# Mutating a helical minibinder against a heparinase II N-terminal domain-containing protein

The surface covered by this binder is built mostly from helices, with aromatic and aliphatic patches lying among charged side chains. It belongs to a heparinase II N-terminal domain-containing protein from Euteleostomi, and the sequence shown may be a single domain of that protein.

Target: MRTHTRGAPSVFFIYLFCFASAYITDENPEVMIPFINANYDSHPMLFFSRAEVAELRLRAAGSHEHIAARLTEAVHTMLSSPLEYLPPWDPKDYSARWNEIYGNNLGALAMFCVLYPENIEARDMAKDYMERMAAQPSWLVKDAPWDEVPLAHSLVGFATAYDFLYNYLSKTQQEKFLEVIANVSGYMYETSYRRGWGFQYLHNHQPTNCMALLTGSLVLMNQGYLQEAYLWTKQVLSIMEKSLVLLREVADGSLYEGVAYGSYTTRSLFQYMFLVQRHFGINHFGHPWLKQHFAFMYRTILPGMMPA

Starting minibinder, 75 residues: MEEVKRTLVEEFGMDEEAAEQFARLFEAIDRQLDEALDRVGDDEENAEKRRMLISFYAGFSEWVSQIGLRGSRSN

This is the structural model for those sequences.
């Protein structure tokens, strides 16, 4: 049941009529979701619950202060020069090359807002960031629309910020941003099998694209898009299980060619494994490929991560 | 990183050698990011490079904050 549908009754009935055959939408009938987290009605819920936030703040001030300090340094830099980091309003000025950066920066701003809720300036910047992203007709790279990875980073960042900042958003913002998440997640789902990114199980883009569709689907499931989110989640689980099965056979820990800055791929893989463990009880952290993968990344990406 | 490794092993069941390799990778990335930011400096000529490094550093720090901060109180 969709609790946030805003169409005219005729538009809603057209969808139902056109899909009186909502029969064949289960493209992955063999995939079972063995566990559904009961926290879908609350925010935050993606990476941690509202009940866990107080402990996160204590750790940021104590045992994990060095990590929190790094995040704080990055966010303070953005706050000191906001026009350099905010997406532009005009779609003509929206840089396709910056799509990965926009999503990553928004995610970081949102996490900072969870840790330091007293910083109103950061909150206002994060909300403005979301408004500017939502105003864009597309998050695809203009000159490379066949590459979903920049859009995937944007979806992860935007959906994460939605979950983290939910209680600071107006009702109009909540509805508008949810529609953006639904549209972009649907695009990711459609291209996962029609264009074939979902069938490239060893490609380095796979964890990032799957993480994006999963993140969008979890937020949508939380907000009442149950049928779509359930089926889209099954697609992600199906793809990643096949990828992880094949990765057991990759002894040197490598991924398919096209590795750009492998830390984004490793990040997406970790976030994926964390989310499916948290929300579905599926634990991949013992996968034997991980040891070789981290060693591979250490050997191969460190020079390429330093553009200067 | 000892706390992050312990969380990965104890809370998530990661193999200890895999967690050690992750910690090596994380520390190397963190160190090299600091070195790159120092080399780029605050010169306007390098403003785009600096923004990209800050964005990567922000995403890296956010990622580790999500994993490292969550893990340990169930023990």
């Amino acid at each position: 049941m969709r609790t946030h549908t805003r169409g005219a009754p005729s538009v809603f009935f057209i969808y139902l009529f056109c899909f009186a055959s909502a029969y064949i939408t289960d493209e992955n009938p063999e995939v079972m979701i063995p566990f559904i987290n009961a926290n879908y009605d609350s925010h935050p819920m993606l990476f941690f619950s509202r009940a866990e936030v107080a402990e996160l703040r204590l750790r940021a001030a104590g045992s994990h202060e060095h990590i929190a300090a790094r995040l704080t340094e990055a966010v303070h830099t953005m706050l000191s020069s906001p026009l350099e980091y905010l997406p532009p309003w005009d779609p003509k000025d929206y840089s396709a090359r910056w799509n990965e950066i926009y999503g990553n920066n928004l995610g970081a701003l949102a996490m900072f807002c969870v840790l330091y809720p007293e910083n109103i300036e950061a909150r206002d910047m994060a909300k403005d960031y979301m408004e500017r992203m939502a105003a864009q007709p597309s998050w695809l790279v203009k000159d490379a629309p066949w590459d979903e990875v920049p859009l995937a980073h944007s979806l992860v960042g935007f959906a994460t910020a939605y979950d983290f900042l939910y209680n600071y958003l107006s009702k109009t913002q909540q509805e508008k941003f949810l529609e953006v998440i639904a549209n972009v997640s649907g695009y990711m789902y459609e291209t996962s099998y029609r264009r074939g990114w979902g069938f490239q199980y060893l490609h380095n883009h796979q964890p990032t694209n799957c993480m994006a569709l999963l993140t969008g689907s979890l937020v949508l499931m939380n907000q009442g898009y149950l049928q779509e989110a359930y089926l889209w989640t099954k697609q992600v689980l199906s793809i990643m299980e096949k990828s992880l099965v094949l990765l057991r056979e990759v002894a040197d820990g490598s991924l398919y060619e096209g590795v750009a800055y492998g830390s984004y791929t490793t990040r997406s893989l970790f976030q994926y494994m964390f989310l499916v463990q948290r929300h579905f009880g599926i634990n991949h952290f013992g996968h034997p490929w991980l040891k070789q993968h981290f060693a591979f990344m250490y050997r191969t990406i460190l020079p390429g991560m330093m553009p200067a | 990183m000892e706390e992050v490794k312990r969380t990965l092993v104890e809370e998530f069941g990661m193999d200890e050698e895999a967690a050690e390799q992750f910690a090596r990778l994380f520390e190397a990335i963190d160190r090299q990011l600091d070195e790159a930011l120092d080399r780029v400096g605050d010169d306007e000529e390098n403003a785009e490079k600096r923004r990209m490094l800050i964005s990567f550093y922000a995403g890296f720090s956010e990622w580790v904050s999500q994993i490292g901060l969550r893990g340990s109180r169930s023990n």

The binder's first two helices meet target Phe270, Phe274, Phe294 and Tyr298, while its third runs from target Tyr85 and Trp98 toward Arg59 and His64. All structures and effects on binding described here are computational predictions rather than measurements. Each variant is made from, and compared with, the best design so far, called the template. Mutations always refer to the binder.

(1) Once p.Phe56Gly and p.Trp63Ala are introduced, the predicted interaction weakens greatly. In the template, these third-helix residues offer broad aromatic faces: Phe56 lies against target Ser263, Tyr264 and Met305, and Trp63 against target Arg267, Phe270 and Gln271. Without them, the binder cannot be placed reliably on the target. At least one ring probably anchors the interface, although the paired change cannot show which. The template is retained.

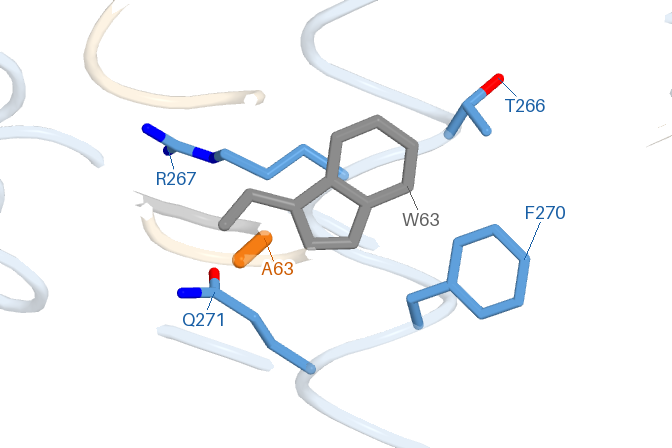
The p.Trp63Ala site, with the old side chain gray, the new one orange, and target Thr266, Arg267, Phe270 and Gln271 blue. The close-ups each come from a single predicted structure, whose polar contacts are dashed; the discussion ignores those that don't recur across predictions.

(2) When the variant with p.Gln32Trp and p.Met52Arg is assessed, it is predicted to bind more strongly than the template. In the second helix, Gln32 rests on target Leu302, whereas Trp32 only grazes target Ile301 and Gly304. In the third, Arg52 keeps methionine's contact with target Trp98 and adds Ile101. Binder Arg51 also reaches Trp98, although some packing on target Gln271, Met305 and Met306 is lost. Arginine's long, cationic side chain may suit the tryptophan ring, but neither mutation can be credited alone. Both enter the template.

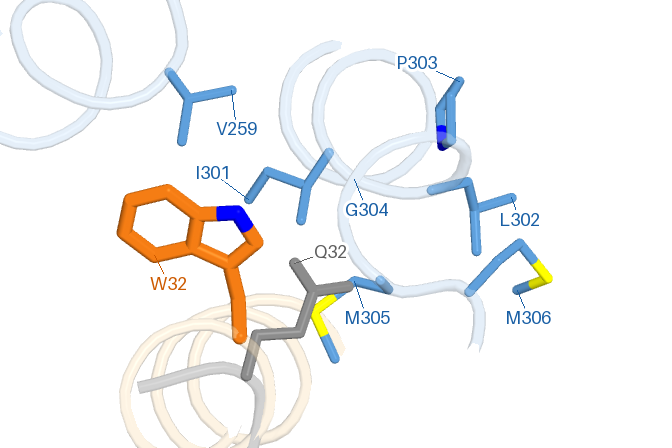
The p.Gln32Trp site, with target Ile301, Leu302, Gly304 and Met305.

(3) If p.Phe22Ala is engineered into the second helix, the target is expected to find the binder a tighter partner. Phe22 touches target Phe270 and Phe294, while alanine keeps only Phe294. Farther away, binder Leu69 gains contact with target Ile67, and binder Arg70 forms a salt bridge with target Glu52. Removing a bulky ring may let the helices settle more comfortably. The mutation is carried forward.

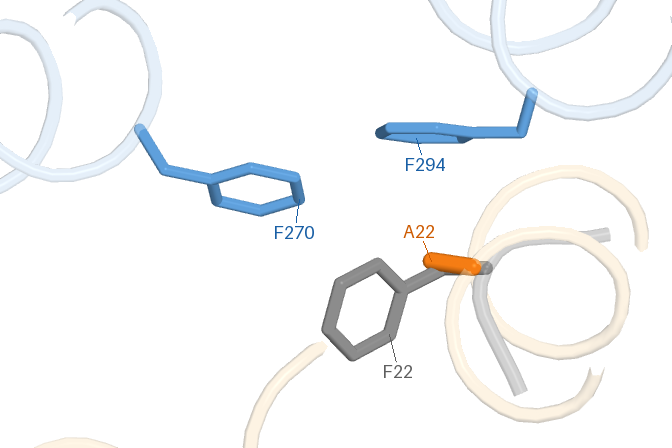
The p.Phe22Ala site, with target Phe270 and Phe294.

(4) The predicted consequence of p.Tyr57Lys is greatly strengthened binding. Tyr57, in the third helix, hydrogen-bonds to target Arg70 and lies against it and Ala74. Lysine keeps the Ala74 contact and makes a salt bridge with target Glu73, which appears to outweigh the nearby positive charge of target Arg70. Binder Phe12 also gains contact with target Gln277, and binder Trp63 recovers target Gln271. Lys57 joins the template.

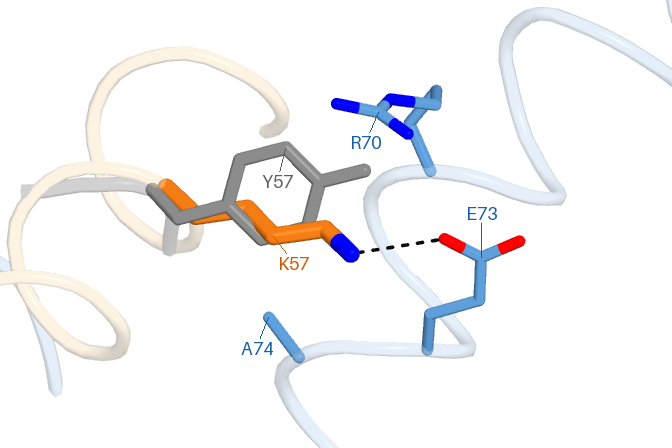
The p.Tyr57Lys site, with target Arg70, Glu73 and Ala74.

(5) Versus the template, p.Ser61Gln is predicted to bind about equally well. At this third-helix position, both side chains lie against target Arg70 and Leu71, so the longer amide finds no new partner. Binder Phe12 trades target Gln277 for Phe270, and binder Asp30 loses its packing against target Arg70. Serine stays.

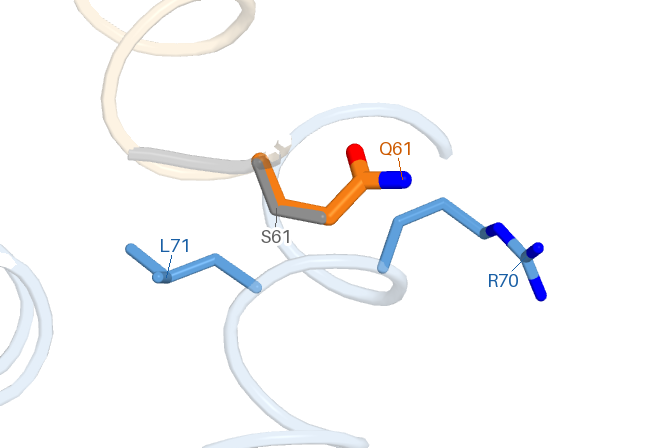
The p.Ser61Gln site, with target Arg70 and Leu71.

(6) Incorporating p.Arg24Lys is not expected to alter affinity appreciably. Either residue only brushes target Tyr298 from the second helix, and the positive charge is conserved, which probably explains the tolerance. The template is unchanged.

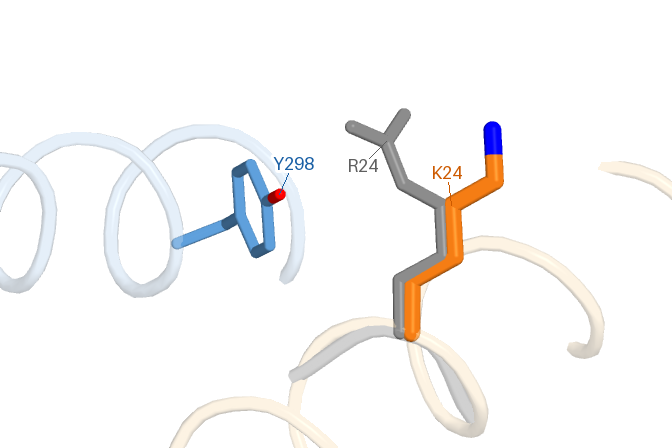
The p.Arg24Lys site, with target Tyr298.

(7) Once p.Arg51Tyr and p.Ala58Arg are introduced into the third helix, the modelled interaction weakens. Position 51 leaves target Glu84 and Tyr85 for Arg97 and Ile101. Ala58 makes only light contacts, whereas Arg58 presses against target Ala74, Met78, Tyr85 and Asn105, hydrogen-bonding to Thr77, Asn105 and the Ala74 backbone. Meanwhile, binder Ile54 loses target Thr77 and Tyr85, and binder Ser55 loses its hydrogen bond to target Asn105. The arginine may displace its neighbours from their partners, though the tyrosine could also be responsible. Neither is kept.

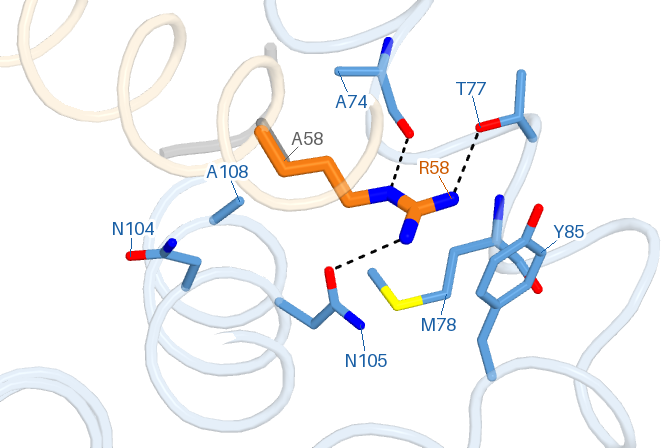
The p.Ala58Arg site, with target Ala74, Thr77, Met78, Tyr85 and Asn105.

(8) Assessed for binding, the variant with p.Ile54Val and p.Glu62Gln is predicted to hold the target about as strongly as the template does. Both third-helix positions keep their partners: target Thr77 and Tyr85 for residue 54, and target Gly107, Ala108 and Met111 for residue 62. Similar shapes seem sufficient to preserve this packing. Neither mutation is adopted.

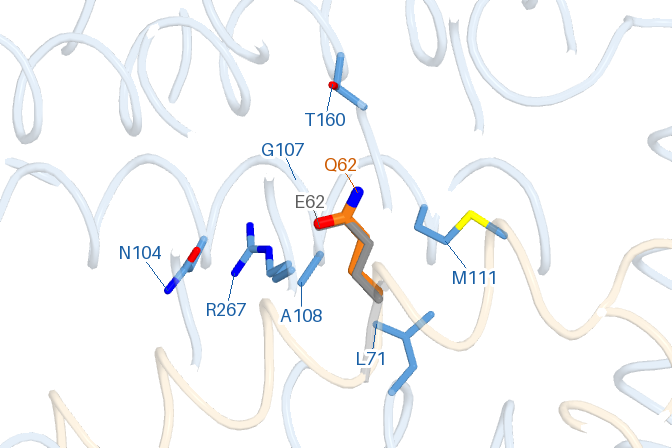
The p.Glu62Gln site, with target Gly107, Ala108, Met111 and Arg267.

(9) If p.Leu25Val is built into the second helix, the target is predicted to find an essentially unchanged partner. Leucine contacts target Met297, while valine also meets Phe294 and Tyr298. The contacts do not explain why this wider packing brings no gain. Leucine remains.

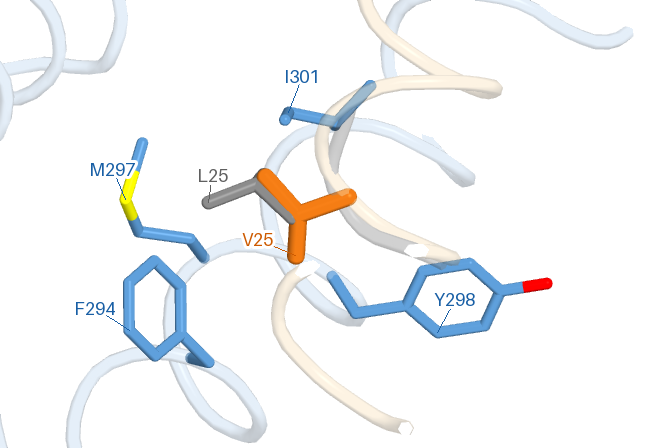
The p.Leu25Val site, with target Phe294, Met297, Tyr298 and Ile301.

(10) The computed consequence of p.Glu62Gln alone is preserved binding. The neutral amide lies against target Gly107, Ala108 and Met111 just as the acid does, suggesting that the charge contributes little. As in variant 8, hydrogen bonds from binder Glu3 to target His66 and from binder Gln66 to target Gln271 disappear without evident cost. The template stands.

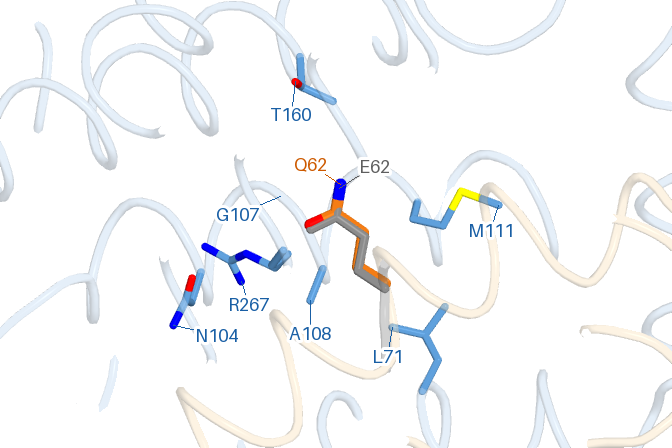
The p.Glu62Gln site, with target Leu71, Gly107, Ala108 and Met111.

(11) Versus the template, the combination of p.Glu11Leu and p.Glu62Leu is modelled to bind about equally well. Glu11, in the first helix, skims target Gln277, and leucine there makes no lasting contact. Leu62 retains target Gly107, Ala108 and Met111. Acid, amide and hydrocarbon all fit at position 62, so this nonpolar patch probably responds more to shape than to polarity. Both glutamates stay.

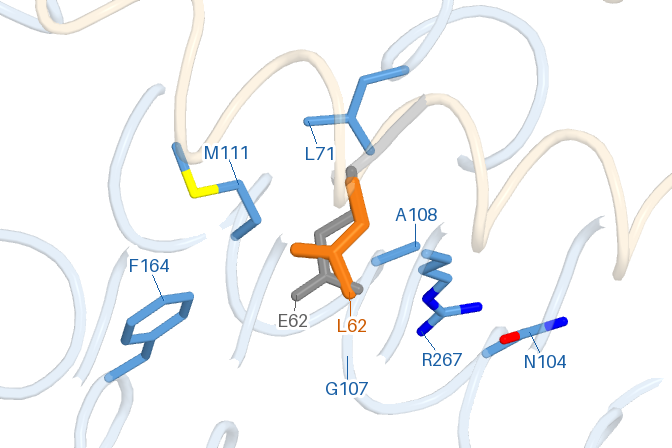
The p.Glu62Leu site, with target Gly107, Ala108, Met111 and Phe164.

(12) Incorporating p.Arg70Ala, in the loop after the third helix, leaves predicted affinity about the same. Binder Arg70 hydrogen-bonds to the backbone of target Phe47 and lies against Phe274, but sits close to the like charge of target Arg278. Alanine instead touches target Phe48, while binder Ile67 picks up Phe274. Repacking and relief of repulsion may offset the lost bond. The mutation is not retained.

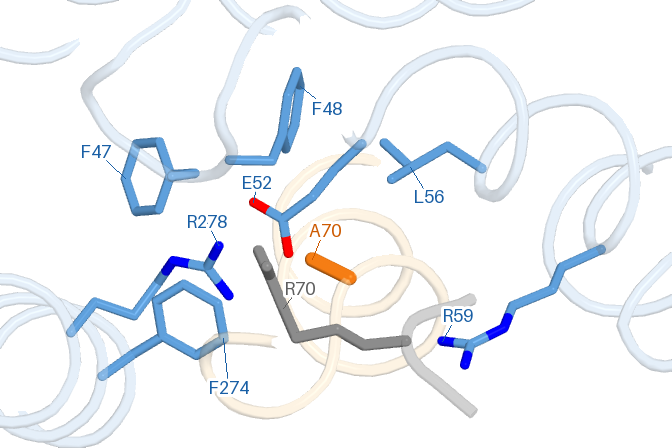
The p.Arg70Ala site, with target Phe47, Phe48, Phe274 and Arg278.

(13) Once p.Ile54Val is introduced alone, the predicted interaction persists essentially unaltered. Valine is also branched and hydrophobic, and it still reaches target Thr77 and Tyr85. Isoleucine's extra carbon therefore seems dispensable, in agreement with variant 8. The template keeps Ile54.

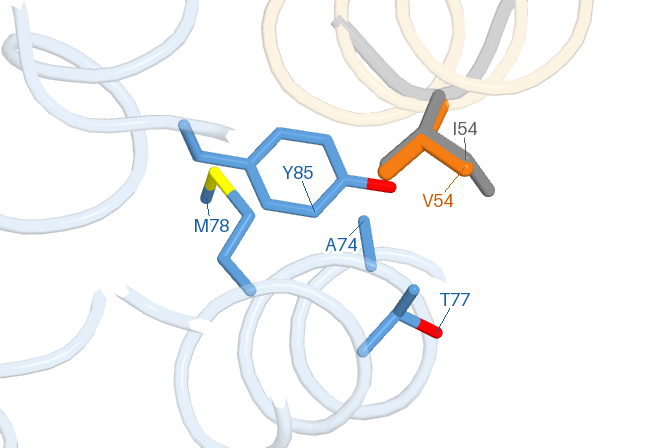
The p.Ile54Val site, with target Ala74, Thr77, Met78 and Tyr85.

(14) On assessment, the p.Phe26Val variant is expected to bind about as strongly as the template. Phe26 reaches from the second helix to target Phe270, whereas valine has no steady target partner. Other binder residues, including Met14 and Trp63, also cover Phe270 in the template and may make this ring redundant. The template is unchanged.

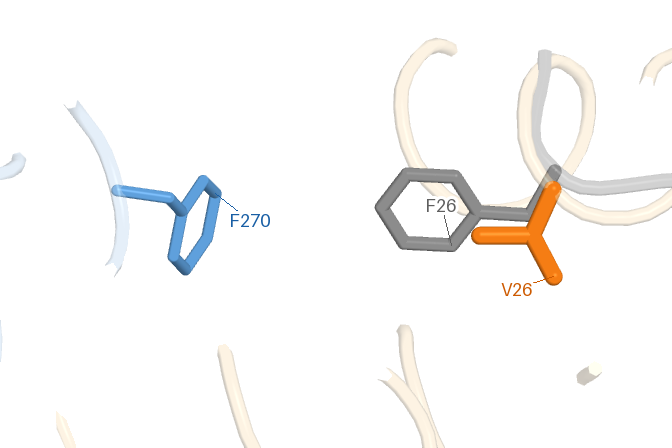
The p.Phe26Val site, with target Phe270.

(15) If p.Ile67Val is placed in the third helix, the target is predicted to find the binder neither tighter nor looser. Isoleucine only grazes target Phe270, and valine sits more fully against it, apparently too small an adjustment to matter. Isoleucine stays.

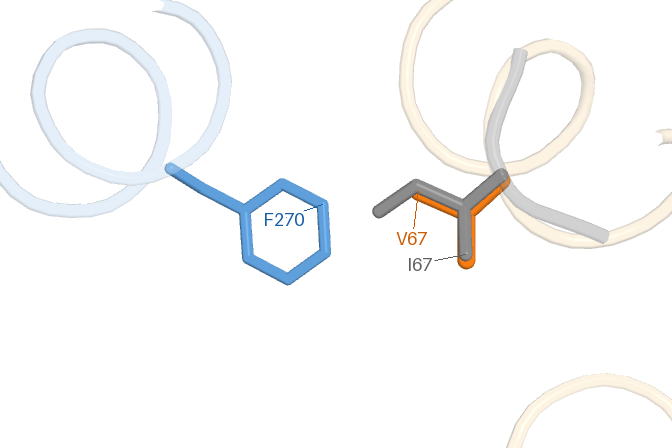
The p.Ile67Val site, with target Phe270.

(16) The predicted consequence of p.Ser65Trp with p.Asn75Gln is greatly weakened binding. Ser65, in the third helix, lightly touches target Ile67, Ala68, Leu71 and Met111. Tryptophan presses against all of these as well as target Arg59, Ala60, His64 and Leu115, while binder Leu69 loses its packing on Arg59 and binder Glu3 its hydrogen bond to target His66. At the binder's C terminus, residue 75 gives up only a glancing contact with Arg59. Crowding by tryptophan is the likelier cause, although no variant isolates it. Both mutations are discarded.

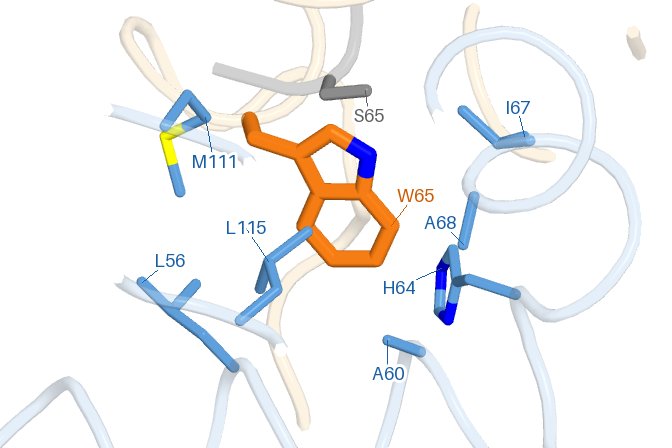
The p.Ser65Trp site, with target Ala60, His64, Ile67, Ala68, Met111 and Leu115.

The best design carries p.Phe22Ala, p.Gln32Trp, p.Met52Arg and p.Tyr57Lys. Its interface is modelled with confidence, and it is predicted to bind far better than the starting design.

Final sequence: MEEVKRTLVEEFGMDEEAAEQAARLFEAIDRWLDEALDRVGDDEENAEKRRRLISFKAGFSEWVSQIGLRGSRSN

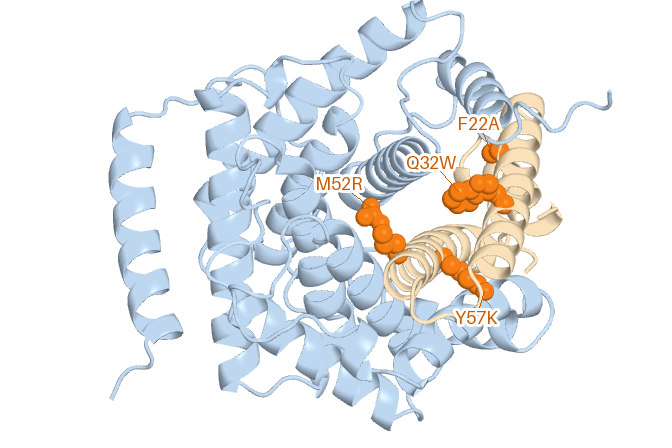
The final complex, with the target pale blue, the binder pale orange, and side chains that differ from the start shown as orange spheres.

Against this target, the predictions favor a third helix with aromatic residues at positions 56 and 63, tested only together, facing target Tyr264 and Phe270. They favor lysine at 57, within reach of target Glu73, and alanine over phenylalanine at 22, beside target Phe294. Tryptophan at 32 and arginine at 52 are favored as a pair, with the arginine lying against target Trp98 and Ile101.

Binder positions 25, 54 and 67 accept a smaller aliphatic residue, position 62 accepts medium-sized side chains with or without charge, and the changes tried at 11, 24, 26, 61 and 70 make little predicted difference. The predictions argue against stripping both rings from 56 and 63 and, on the evidence of paired mutations, against bulky residues at 58 and 65, where new contacts come with the loss of established ones.